# A nanobody on the SseB N-terminal domain, one step at a time

A single tryptophan sits in the strands at the center of this site, its large flat side chain surrounded by valines, an isoleucine, prolines and a methionine. The target is the N-terminal domain of an SseB protein from Nocardiaceae, and the binder is a nanobody. Structures and effects on binding alike are computed here, never measured.

Target sequence: MSDADGRGILRGEIAAFYAGFGQAEALQAAFRQAALFVPVTDDERISTSQVGGVDWLCAFTSIEEYARYMTARGYLAEDGIEADREYRYHTLSGWRLLDYAESCKQPTGIAVDIVGSTPMAFPPEVTE

Starting nanobody: QVQLVESGGGLVQAGGSLRLSCAASERTYLLHEMGWFRQAPGKEREFVAAIKLIVDDPDYADSVKGRFTISRDNNKNTISLQMNSLKPEDTAVYYCAARPFPYVELPLEDLDHWGQGTQVTVSS

This is the structural model for those sequences.
Amino acid sequence: MSDADGRGILRGEIAAFYAGFGQAEALQAAFRQAALFVPVTDDERISTSQVGGVDWLCAFTSIEEYARYMTARGYLAEDGIEADREYRYHTLSGWRLLDYAESCKQPTGIAVDIVGSTPMAFPPEVTE
Amino acid sequence: QVQLVESGGGLVQAGGSLRLSCAASERTYLLHEMGWFRQAPGKEREFVAAIKLIVDDPDYADSVKGRFTISRDNNKNTISLQMNSLKPEDTAVYYCAARPFPYVELPLEDLDHWGQGTQVTVSS
Repeated sequence: MSDADGRGILRGEIAAFYAGFGQAEALQAAFRQAALFVPVTDDERISTSQVGGVDWLCAFTSIEEYARYMTARGYLAEDGIEADREYRYHTLSGWRLLDYAESCKQPTGIAVDIVGSTPMAFPPEVTE
Repeated sequence: QVQLVESGGGLVQAGGSLRLSCAASERTYLLHEMGWFRQAPGKEREFVAAIKLIVDDPDYADSVKGRFTISRDNNKNTISLQMNSLKPEDTAVYYCAARPFPYVELPLEDLDHWGQGTQVTVSS
């Protein structure tokens, strides 16, 4: 069955946004429902990267997108052959990620498929 | 609006080195990618190097691979371009560029931002 995990629907809404006919509410809803791959550290904490005072959680709509990220970060071997190393990730829904981000002291956003051709940001609400 | 300020250009002898910097003035957390383009007299603007900020993932034009290094300074919201083994063919105006990170509230007309450029001249 196609979309029990919601990742396909989310990819579709992202594609619609890039094509210029996306609906903000539909994209947000698809994100909240999607079960995303989320990298974790060796001690099982969600990995983040900081840009401009905002912490970014990276999340992925597919194992392929996750692998692109791992290659870009230098965690995968150059020729694609790797010592039998497990990819460390959890599968978390978008609403779970948003809930986690709200609990963080730093402004925290979610970056989806950041190394792929259609990345999408879900930034924190930042007040001036 | 994001403003980009380049520095570090100048005159250098062939074989020498130069380091360019670019600072973004505001809202750097909304930037997906920053990088450098260059334009020599009588030529079209060409890609030199870029870096995806969140993942610290650089990309280079073939003509500069192994000679140029792009890097990001997390503490100063700046990127740098270290240019080694410079050749007269590298002579150009170097432009800093930034691409916004797409998100649901981003107006589609708020696309790439450009600096004013900094001259690099490599003498023979």

Residues are numbered sequentially along each chain as shown. The tryptophan is target Trp56. In the starting model, the binder reaches it with Tyr29 from CDR1 and Ile54 from CDR2. CDR3 lies across target Ala121 and neighboring residues, and its Val104 meets the helix residues Ala24 and Leu27. Each step below alters the working design, meaning the best one so far.

## 1. Leu30→Gly, Leu53→Glu, Glu105→Ile

These changes fall in CDR1, CDR2 and CDR3 respectively. Together they are predicted to be highly damaging, so the working design stays as it is. Before the step, binder Leu30 rests against target Pro123 and Leu53 against target Val51, while Glu105 has no lasting contact. Afterwards the model cannot place the complex reliably, so no new contacts can be read. A likely factor is the loss of greasy surface, since glycine has no side chain and glutamate brings a charge to a valine, but the three changes cannot be separated.

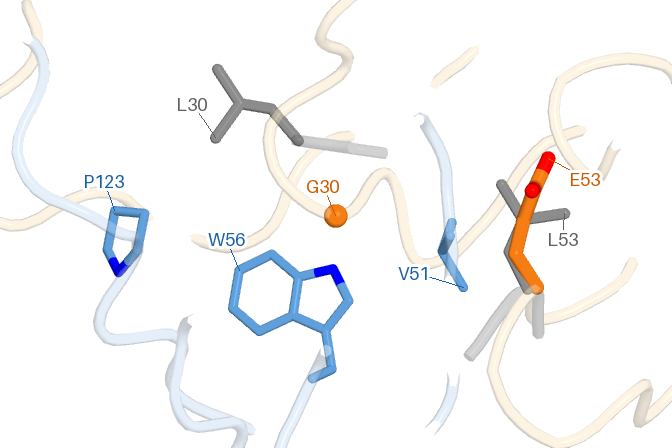
Leu30→Gly and Leu53→Glu near target Val51, Trp56 and Pro123, with the old side chains gray, the new ones orange and the target's residues blue. Throughout, dashed lines are the polar contacts of just the one model drawn; a bond that most other predictions lack is treated as absent in the text.

## 2. Leu30→Met, Leu53→Trp

The same two positions change again, this time to other hydrophobic residues. By the model, this variant is far less likely to bind, and it is set aside. The contacts at stake are again Leu30 with target Pro123 and Leu53 with target Val51, and again the complex has no dependable placement. Hydrophobic character alone is evidently not enough for this pair. Tryptophan's bulk at position 53 may be part of the problem, though methionine at 30 changes with it.

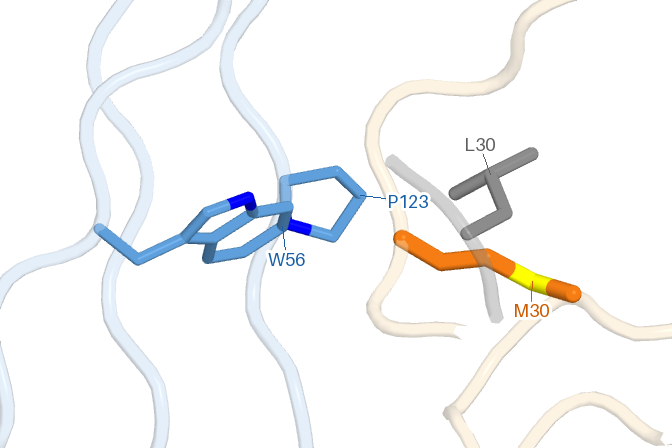
Leu30→Met beside target Trp56 and Pro123.

## 3. His32→Tyr, Tyr103→Val, Leu106→Gly

One change is in CDR1 and two are in CDR3. Predicted binding is improved, and all three are carried forward. Tyr32 keeps the contacts His32 had with target Ile114 and Pro119, and its side chain adds a hydrogen bond to the backbone of Ile114. Val103 keeps target Pro123 but gives up Ala121, and position 106 has no steady contact either way. Nearby, binder Val104 gains target Gln28 and Phe122, plus a backbone-to-backbone hydrogen bond with Ala121. Tyrosine's mix of ring and hydroxyl plausibly suits position 32, but the gain belongs to the set.

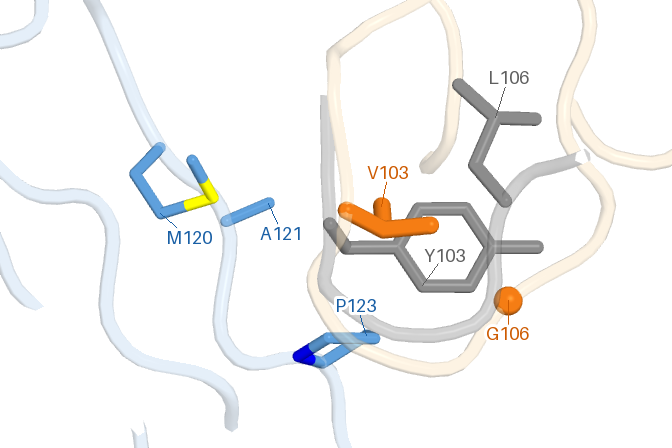
Tyr103→Val and Leu106→Gly near target Met120, Ala121 and Pro123.

## 4. Val55→Ser, Asp57→Thr

Both changes are in CDR2, facing the target helix that carries Tyr69, Ala72 and Arg73. Predicted binding is essentially unchanged, so the working design is kept. Val55 had packed against target Tyr69, Arg73, Ile114 and Val115. Ser55 holds only Tyr69, while its backbone forms a hydrogen bond to Arg73. Thr57 stays against Ala72, as Asp57 did. The new hydrogen bond may offset some of the lost hydrophobic contact.

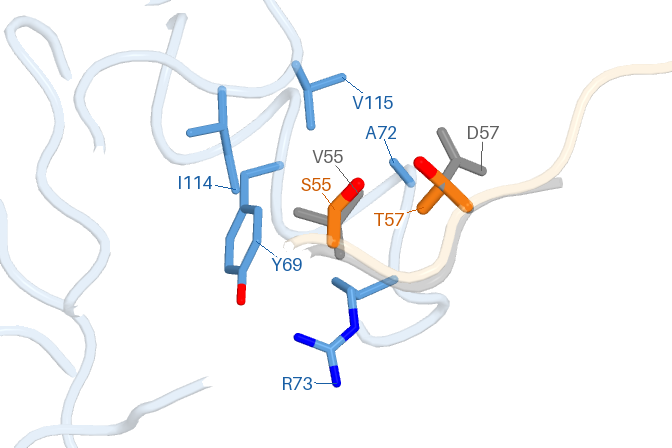
Val55→Ser and Asp57→Thr beside target Tyr69, Ala72, Arg73, Ile114 and Val115.

## 5. Asp57→Ser, Glu105→Gly

This step removes two negative charges, one from CDR2 and one from CDR3. It is computed to be favorable, and both changes join the working design. Ser57 still packs on target Ala72, while residue 105 has only a marginal contact with target Ala24 before and after. Elsewhere, binder Val55 gains Ala72 and Leu108 gains Tyr18, although Phe101 loses Ile114. Small, uncharged residues may simply sit more easily at these edges, but the direct contacts explain little of the gain.

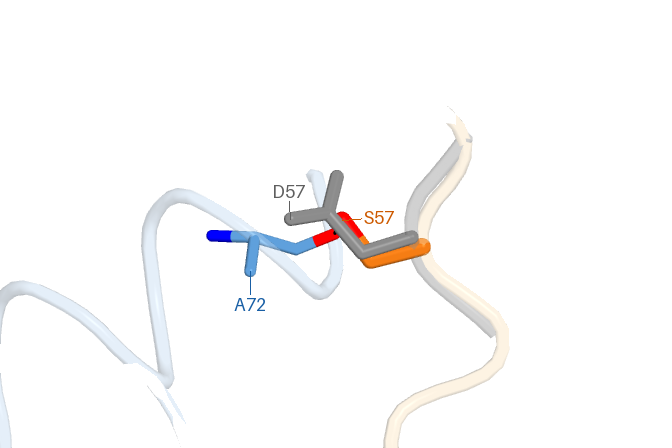
Asp57→Ser beside target Ala72.

## 6. Tyr32→Phe, Leu108→Phe

The first change takes only a hydroxyl from CDR1; the second puts a ring in CDR3. The pair is predicted to be harmful, and neither change is kept. Phe32 still packs on target Ile114 and Pro119, but the side-chain hydrogen bond to the Ile114 backbone is gone. Leu108 had touched target Phe17 and Tyr18, whereas Phe108 holds nothing steadily. Losing that hydrogen bond is a reasonable part of the explanation, with the lost leucine contacts as another.

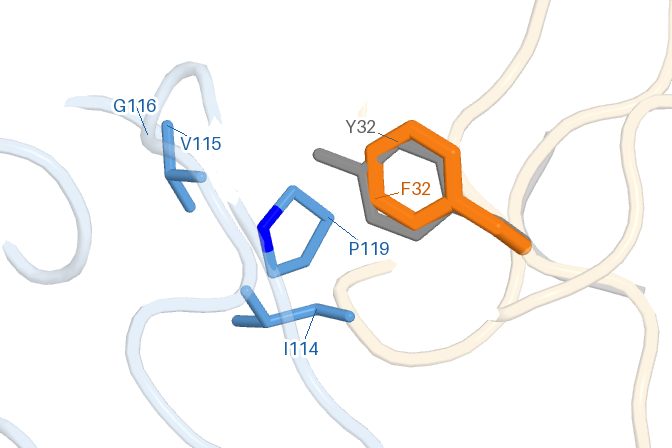
Tyr32→Phe near target Ile114, Val115, Gly116 and Pro119.

## 7. Tyr29→Arg, Phe101→Ile

Here a CDR1 tyrosine becomes a charged residue and a CDR3 ring becomes a branched aliphatic chain. Predicted binding is sharply reduced, and the working design stands. Tyr29 had packed on target Gly52, Val54 and Val126; Arg29 keeps none of them. Ile101 retains Pro119, Met120 and Ala121 and picks up Ile114, but loses Trp56 and Ala111. Tyr32 also loses its hydrogen bond to Ile114. A positive charge is a poor match for the valines around position 29, which probably contributes.

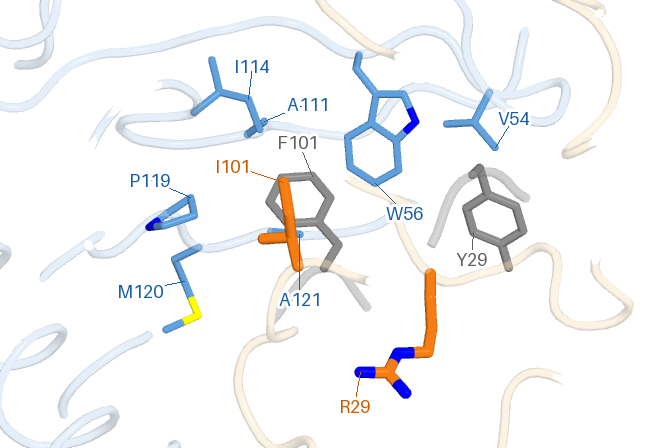
Tyr29→Arg and Phe101→Ile near target Val54, Trp56, Ala111, Ile114, Pro119, Met120 and Ala121.

## 8. Phe101→Leu, Pro102→Val, Pro107→Ser

All three changes are in CDR3. The variant is more likely to bind, by the model, and becomes the working design. Leu101 touches less than Phe101 did, keeping target Trp56 and Ala121 but not Ala111, Pro119 or Met120. Val102 keeps Phe17, Tyr18 and the backbone-to-backbone hydrogen bond with Ala121, and adds Met120. Ser107 gives up only a marginal contact with Phe17. In CDR1, the backbone of Tyr29 gains a hydrogen bond to Trp56. Valine's hydrophobic side chain suits its greasy neighbors, though the contacts do not show which change matters most.

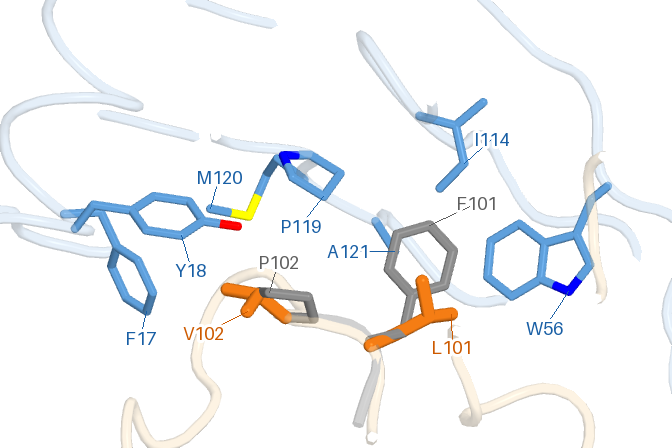
Phe101→Leu and Pro102→Val among target Phe17, Tyr18, Trp56, Ile114, Pro119, Met120 and Ala121.

## 9. Tyr32→Leu, Gly105→Arg

Position 32 in CDR1 loses its ring and hydroxyl, and position 105 in CDR3 gains a long charged chain. The combination is computed to be strongly unfavorable, so it goes no further. Leu32 still packs on target Ile114 but cannot make tyrosine's side-chain hydrogen bond to that residue's backbone. Arg105 finds no steady partner. Tyr29 also loses Val54 and its backbone hydrogen bond to Trp56, while Leu30 moves from Pro123 to Val51 and Trp56. The missing polar group at position 32 likely hurts, but arginine's share is unknown.

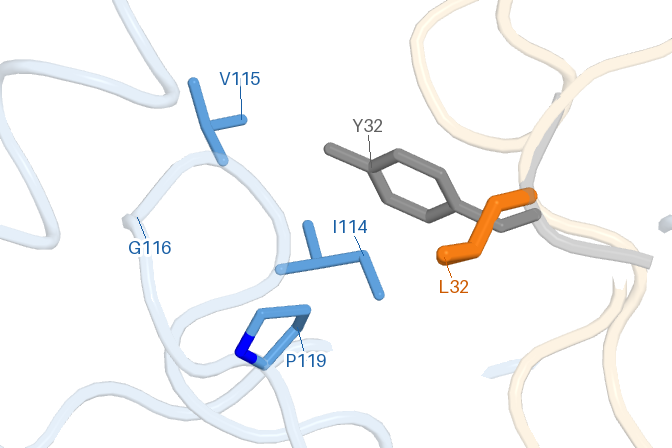
Tyr32→Leu near target Ile114, Val115, Gly116 and Pro119.

## 10. Tyr29→Lys, Val102→Glu, Val103→Asn

Three contact residues, one in CDR1 and two in CDR3, become charged or polar. Predicted binding falls steeply, and the changes are dropped. Tyr29 had packed on target Val54 and Val126, Val102 on Phe17, Tyr18 and Met120, and Val103 on Pro123. None of the replacements keeps a steady contact, the hydrogen bonds at 29 and 102 disappear, and the whole binder shifts. Charged and polar groups placed against hydrophobic side chains are the probable cause, taken together.

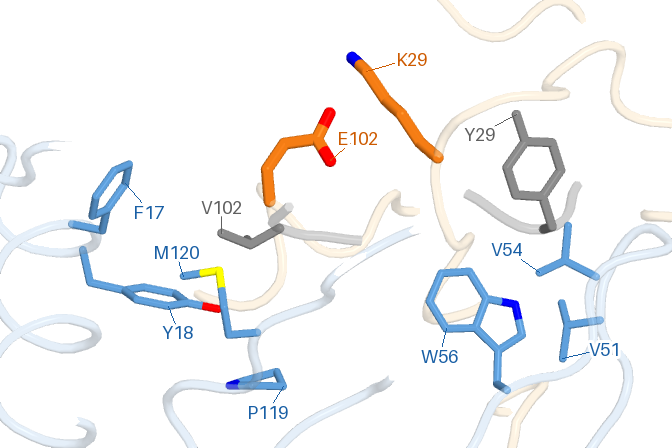
Tyr29→Lys and Val102→Glu near target Phe17, Tyr18, Val51, Val54, Trp56, Pro119 and Met120.

## 11. Thr28→Leu, Leu53→Gly

One change is at the start of CDR1 and the other is in CDR2. This pair is predicted to be severely damaging, and the working design is retained. Thr28 only grazes target Val51 and Gly52, whereas Leu53 packs on Val51. The model finds no reliable arrangement for the variant. Glycine removes the side chain that covered Val51, which may matter, but the effect of leucine at 28 cannot be told apart.

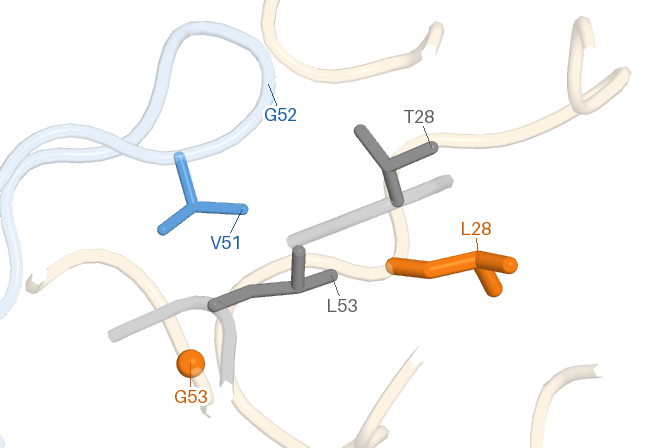
Thr28→Leu and Leu53→Gly, laid onto the earlier design's pose, near target Val51 and Gly52.

## 12. Tyr29→Asp, Ile54→Asp, Ser57→Phe

Two acids enter CDR1 and CDR2, along with a large ring at position 57 in CDR2. By the model, the result is much less likely to bind, and nothing is carried forward. Ile54 packs on target Trp56 and Ile114 while its backbone hydrogen-bonds to Ser49; Tyr29 covers Val54 and Val126. No trustworthy placement remains to show what replaces these contacts. Burying negative charge among hydrophobic residues is an expected penalty, and phenylalanine's effect remains unresolved.

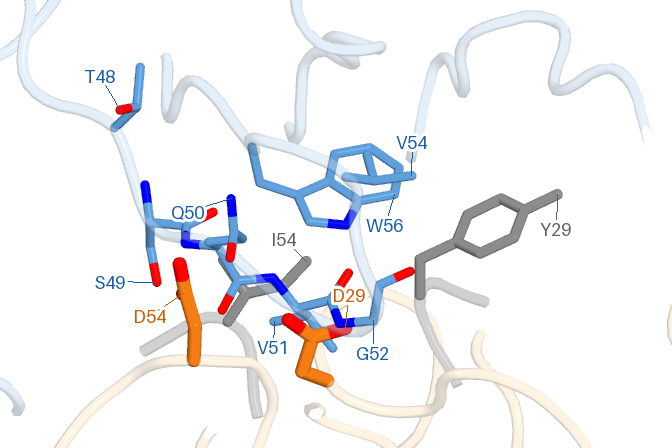
Tyr29→Asp and Ile54→Asp, laid onto the earlier design's pose, near target Thr48, Ser49, Gln50, Val51, Gly52, Val54 and Trp56.

## 13. Tyr29→Phe, Val103→Tyr

The CDR1 change removes a hydroxyl but leaves the ring; the CDR3 change restores the starting residue at 103. The pair is predicted to be tolerated, with binding about level, and the working design is not replaced. Phe29 keeps every contact Tyr29 had: target Val54, Val126 and the backbone hydrogen bond to Trp56. Tyr103 holds Pro123 and adds Ala121. This suggests that the ring at position 29 counts for more than its hydroxyl.

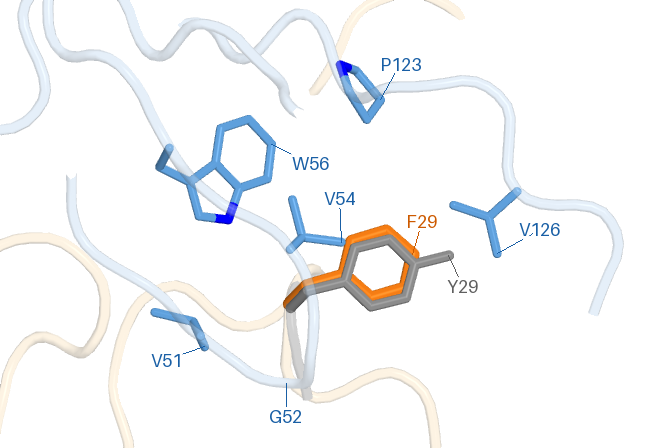
Tyr29→Phe near target Val51, Gly52, Val54, Trp56, Pro123 and Val126.

## 14. Tyr29→Ile, Ser57→Arg, Leu101→Met

Each CDR contributes one change. Together they are computed to be very unfavorable, so the working design remains. Ile29 holds no steady contact with the target. Arg57, by contrast, packs on target Ala72 and its side chain hydrogen-bonds to that residue's backbone. Met101 loses Trp56 but gains Ile114, Pro119 and Met120 while keeping Ala121. These added contacts do not rescue the variant. The missing aromatic ring at 29 is a plausible reason, as isoleucine is hydrophobic too.

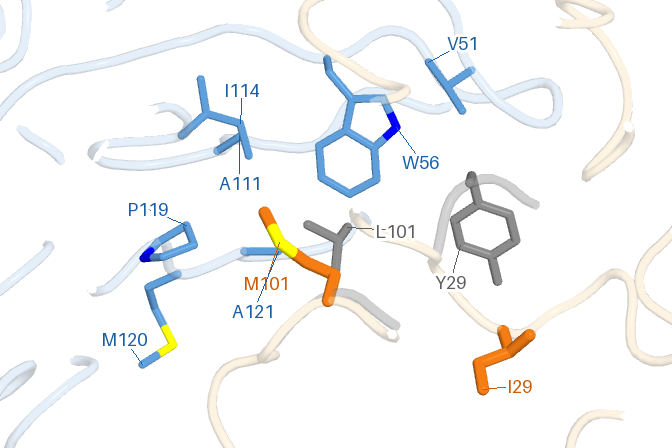
Tyr29→Ile and Leu101→Met near target Val51, Trp56, Ala111, Ile114, Pro119, Met120 and Ala121.

## 15. Tyr29→Asn, Ile54→Tyr

A small polar residue enters CDR1 and a ring enters CDR2. Predicted binding is greatly reduced, and the working design holds. What is at risk is Tyr29's hold on target Val54 and Val126, and Ile54's on Trp56 and Ile114. The complex again cannot be placed with confidence. Asparagine offers neither ring nor hydrophobic surface, which probably hurts, while tyrosine at 54 may be too large; the pair leaves this open.

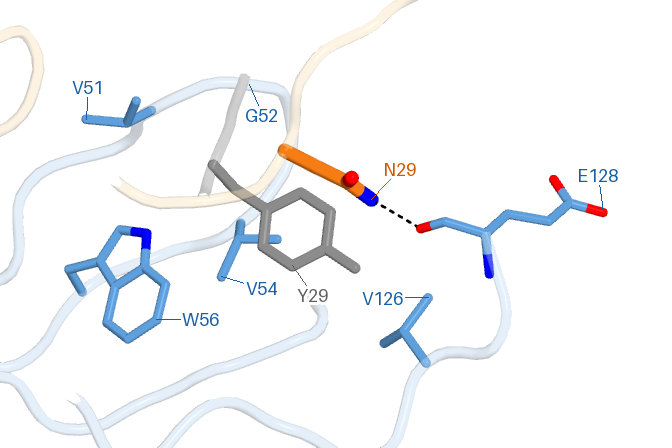
Tyr29→Asn near target Val51, Gly52, Val54, Trp56, Val126 and Glu128.

## The resulting design

The best design is the one formed at step 8, carrying the changes from steps 3, 5 and 8. Its predicted binding is far better than the starting nanobody's, and its modelled interface is confident.

Final nanobody: QVQLVESGGGLVQAGGSLRLSCAASERTYLLYEMGWFRQAPGKEREFVAAIKLIVDSPDYADSVKGRFTISRDNNKNTISLQMNSLKPEDTAVYYCAARPLVVVGGSLEDLDHWGQGTQVTVSS

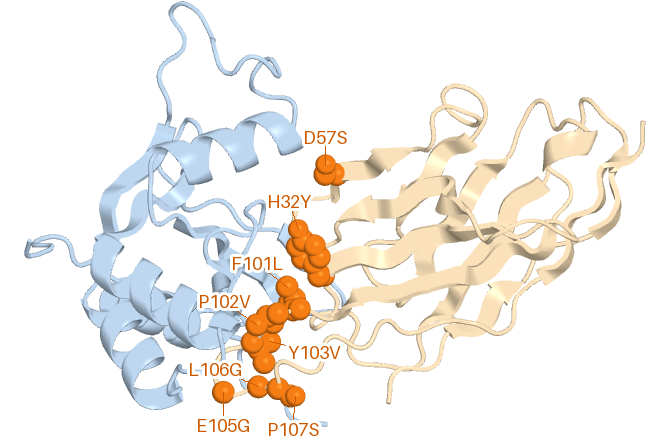
The whole final complex, with the target pale blue, the binder pale orange and the side chains that differ from the start shown as orange spheres.

## What this target wants from a binder

The predictions favor a mostly hydrophobic binder surface with a few well-placed hydrogen bonds. At position 29, they favor an aromatic ring against target Val54 and Val126: phenylalanine is tolerated, while arginine, lysine, aspartate, isoleucine and asparagine all appear in variants that fare far worse. At position 32, they favor tyrosine, which packs on target Ile114 and hydrogen-bonds to its backbone. Phenylalanine and leucine lack that bond and do worse, though always with a second change.

Leucine is the safest choice at 30 and 53, and isoleucine at 54, since every replacement tried there comes in a failing combination. Position 55 is more forgiving, accepting serine alongside threonine at 57. Position 57 itself seems to suit a small residue; phenylalanine and arginine there appear only in poor variants.

In CDR3, the favored residues are leucine at 101, valine at 102 and leucine at 108, facing target Trp56, Met120, Phe17 and Tyr18. Position 103 takes valine or tyrosine against Pro123, but asparagine appears in a failed set. Glycine at 105 is part of a gain, and arginine there is part of a loss. Above all, the predictions advise against putting charge among the target's hydrophobic residues, and against counting contacts alone: step 14 gains several and still fares far worse.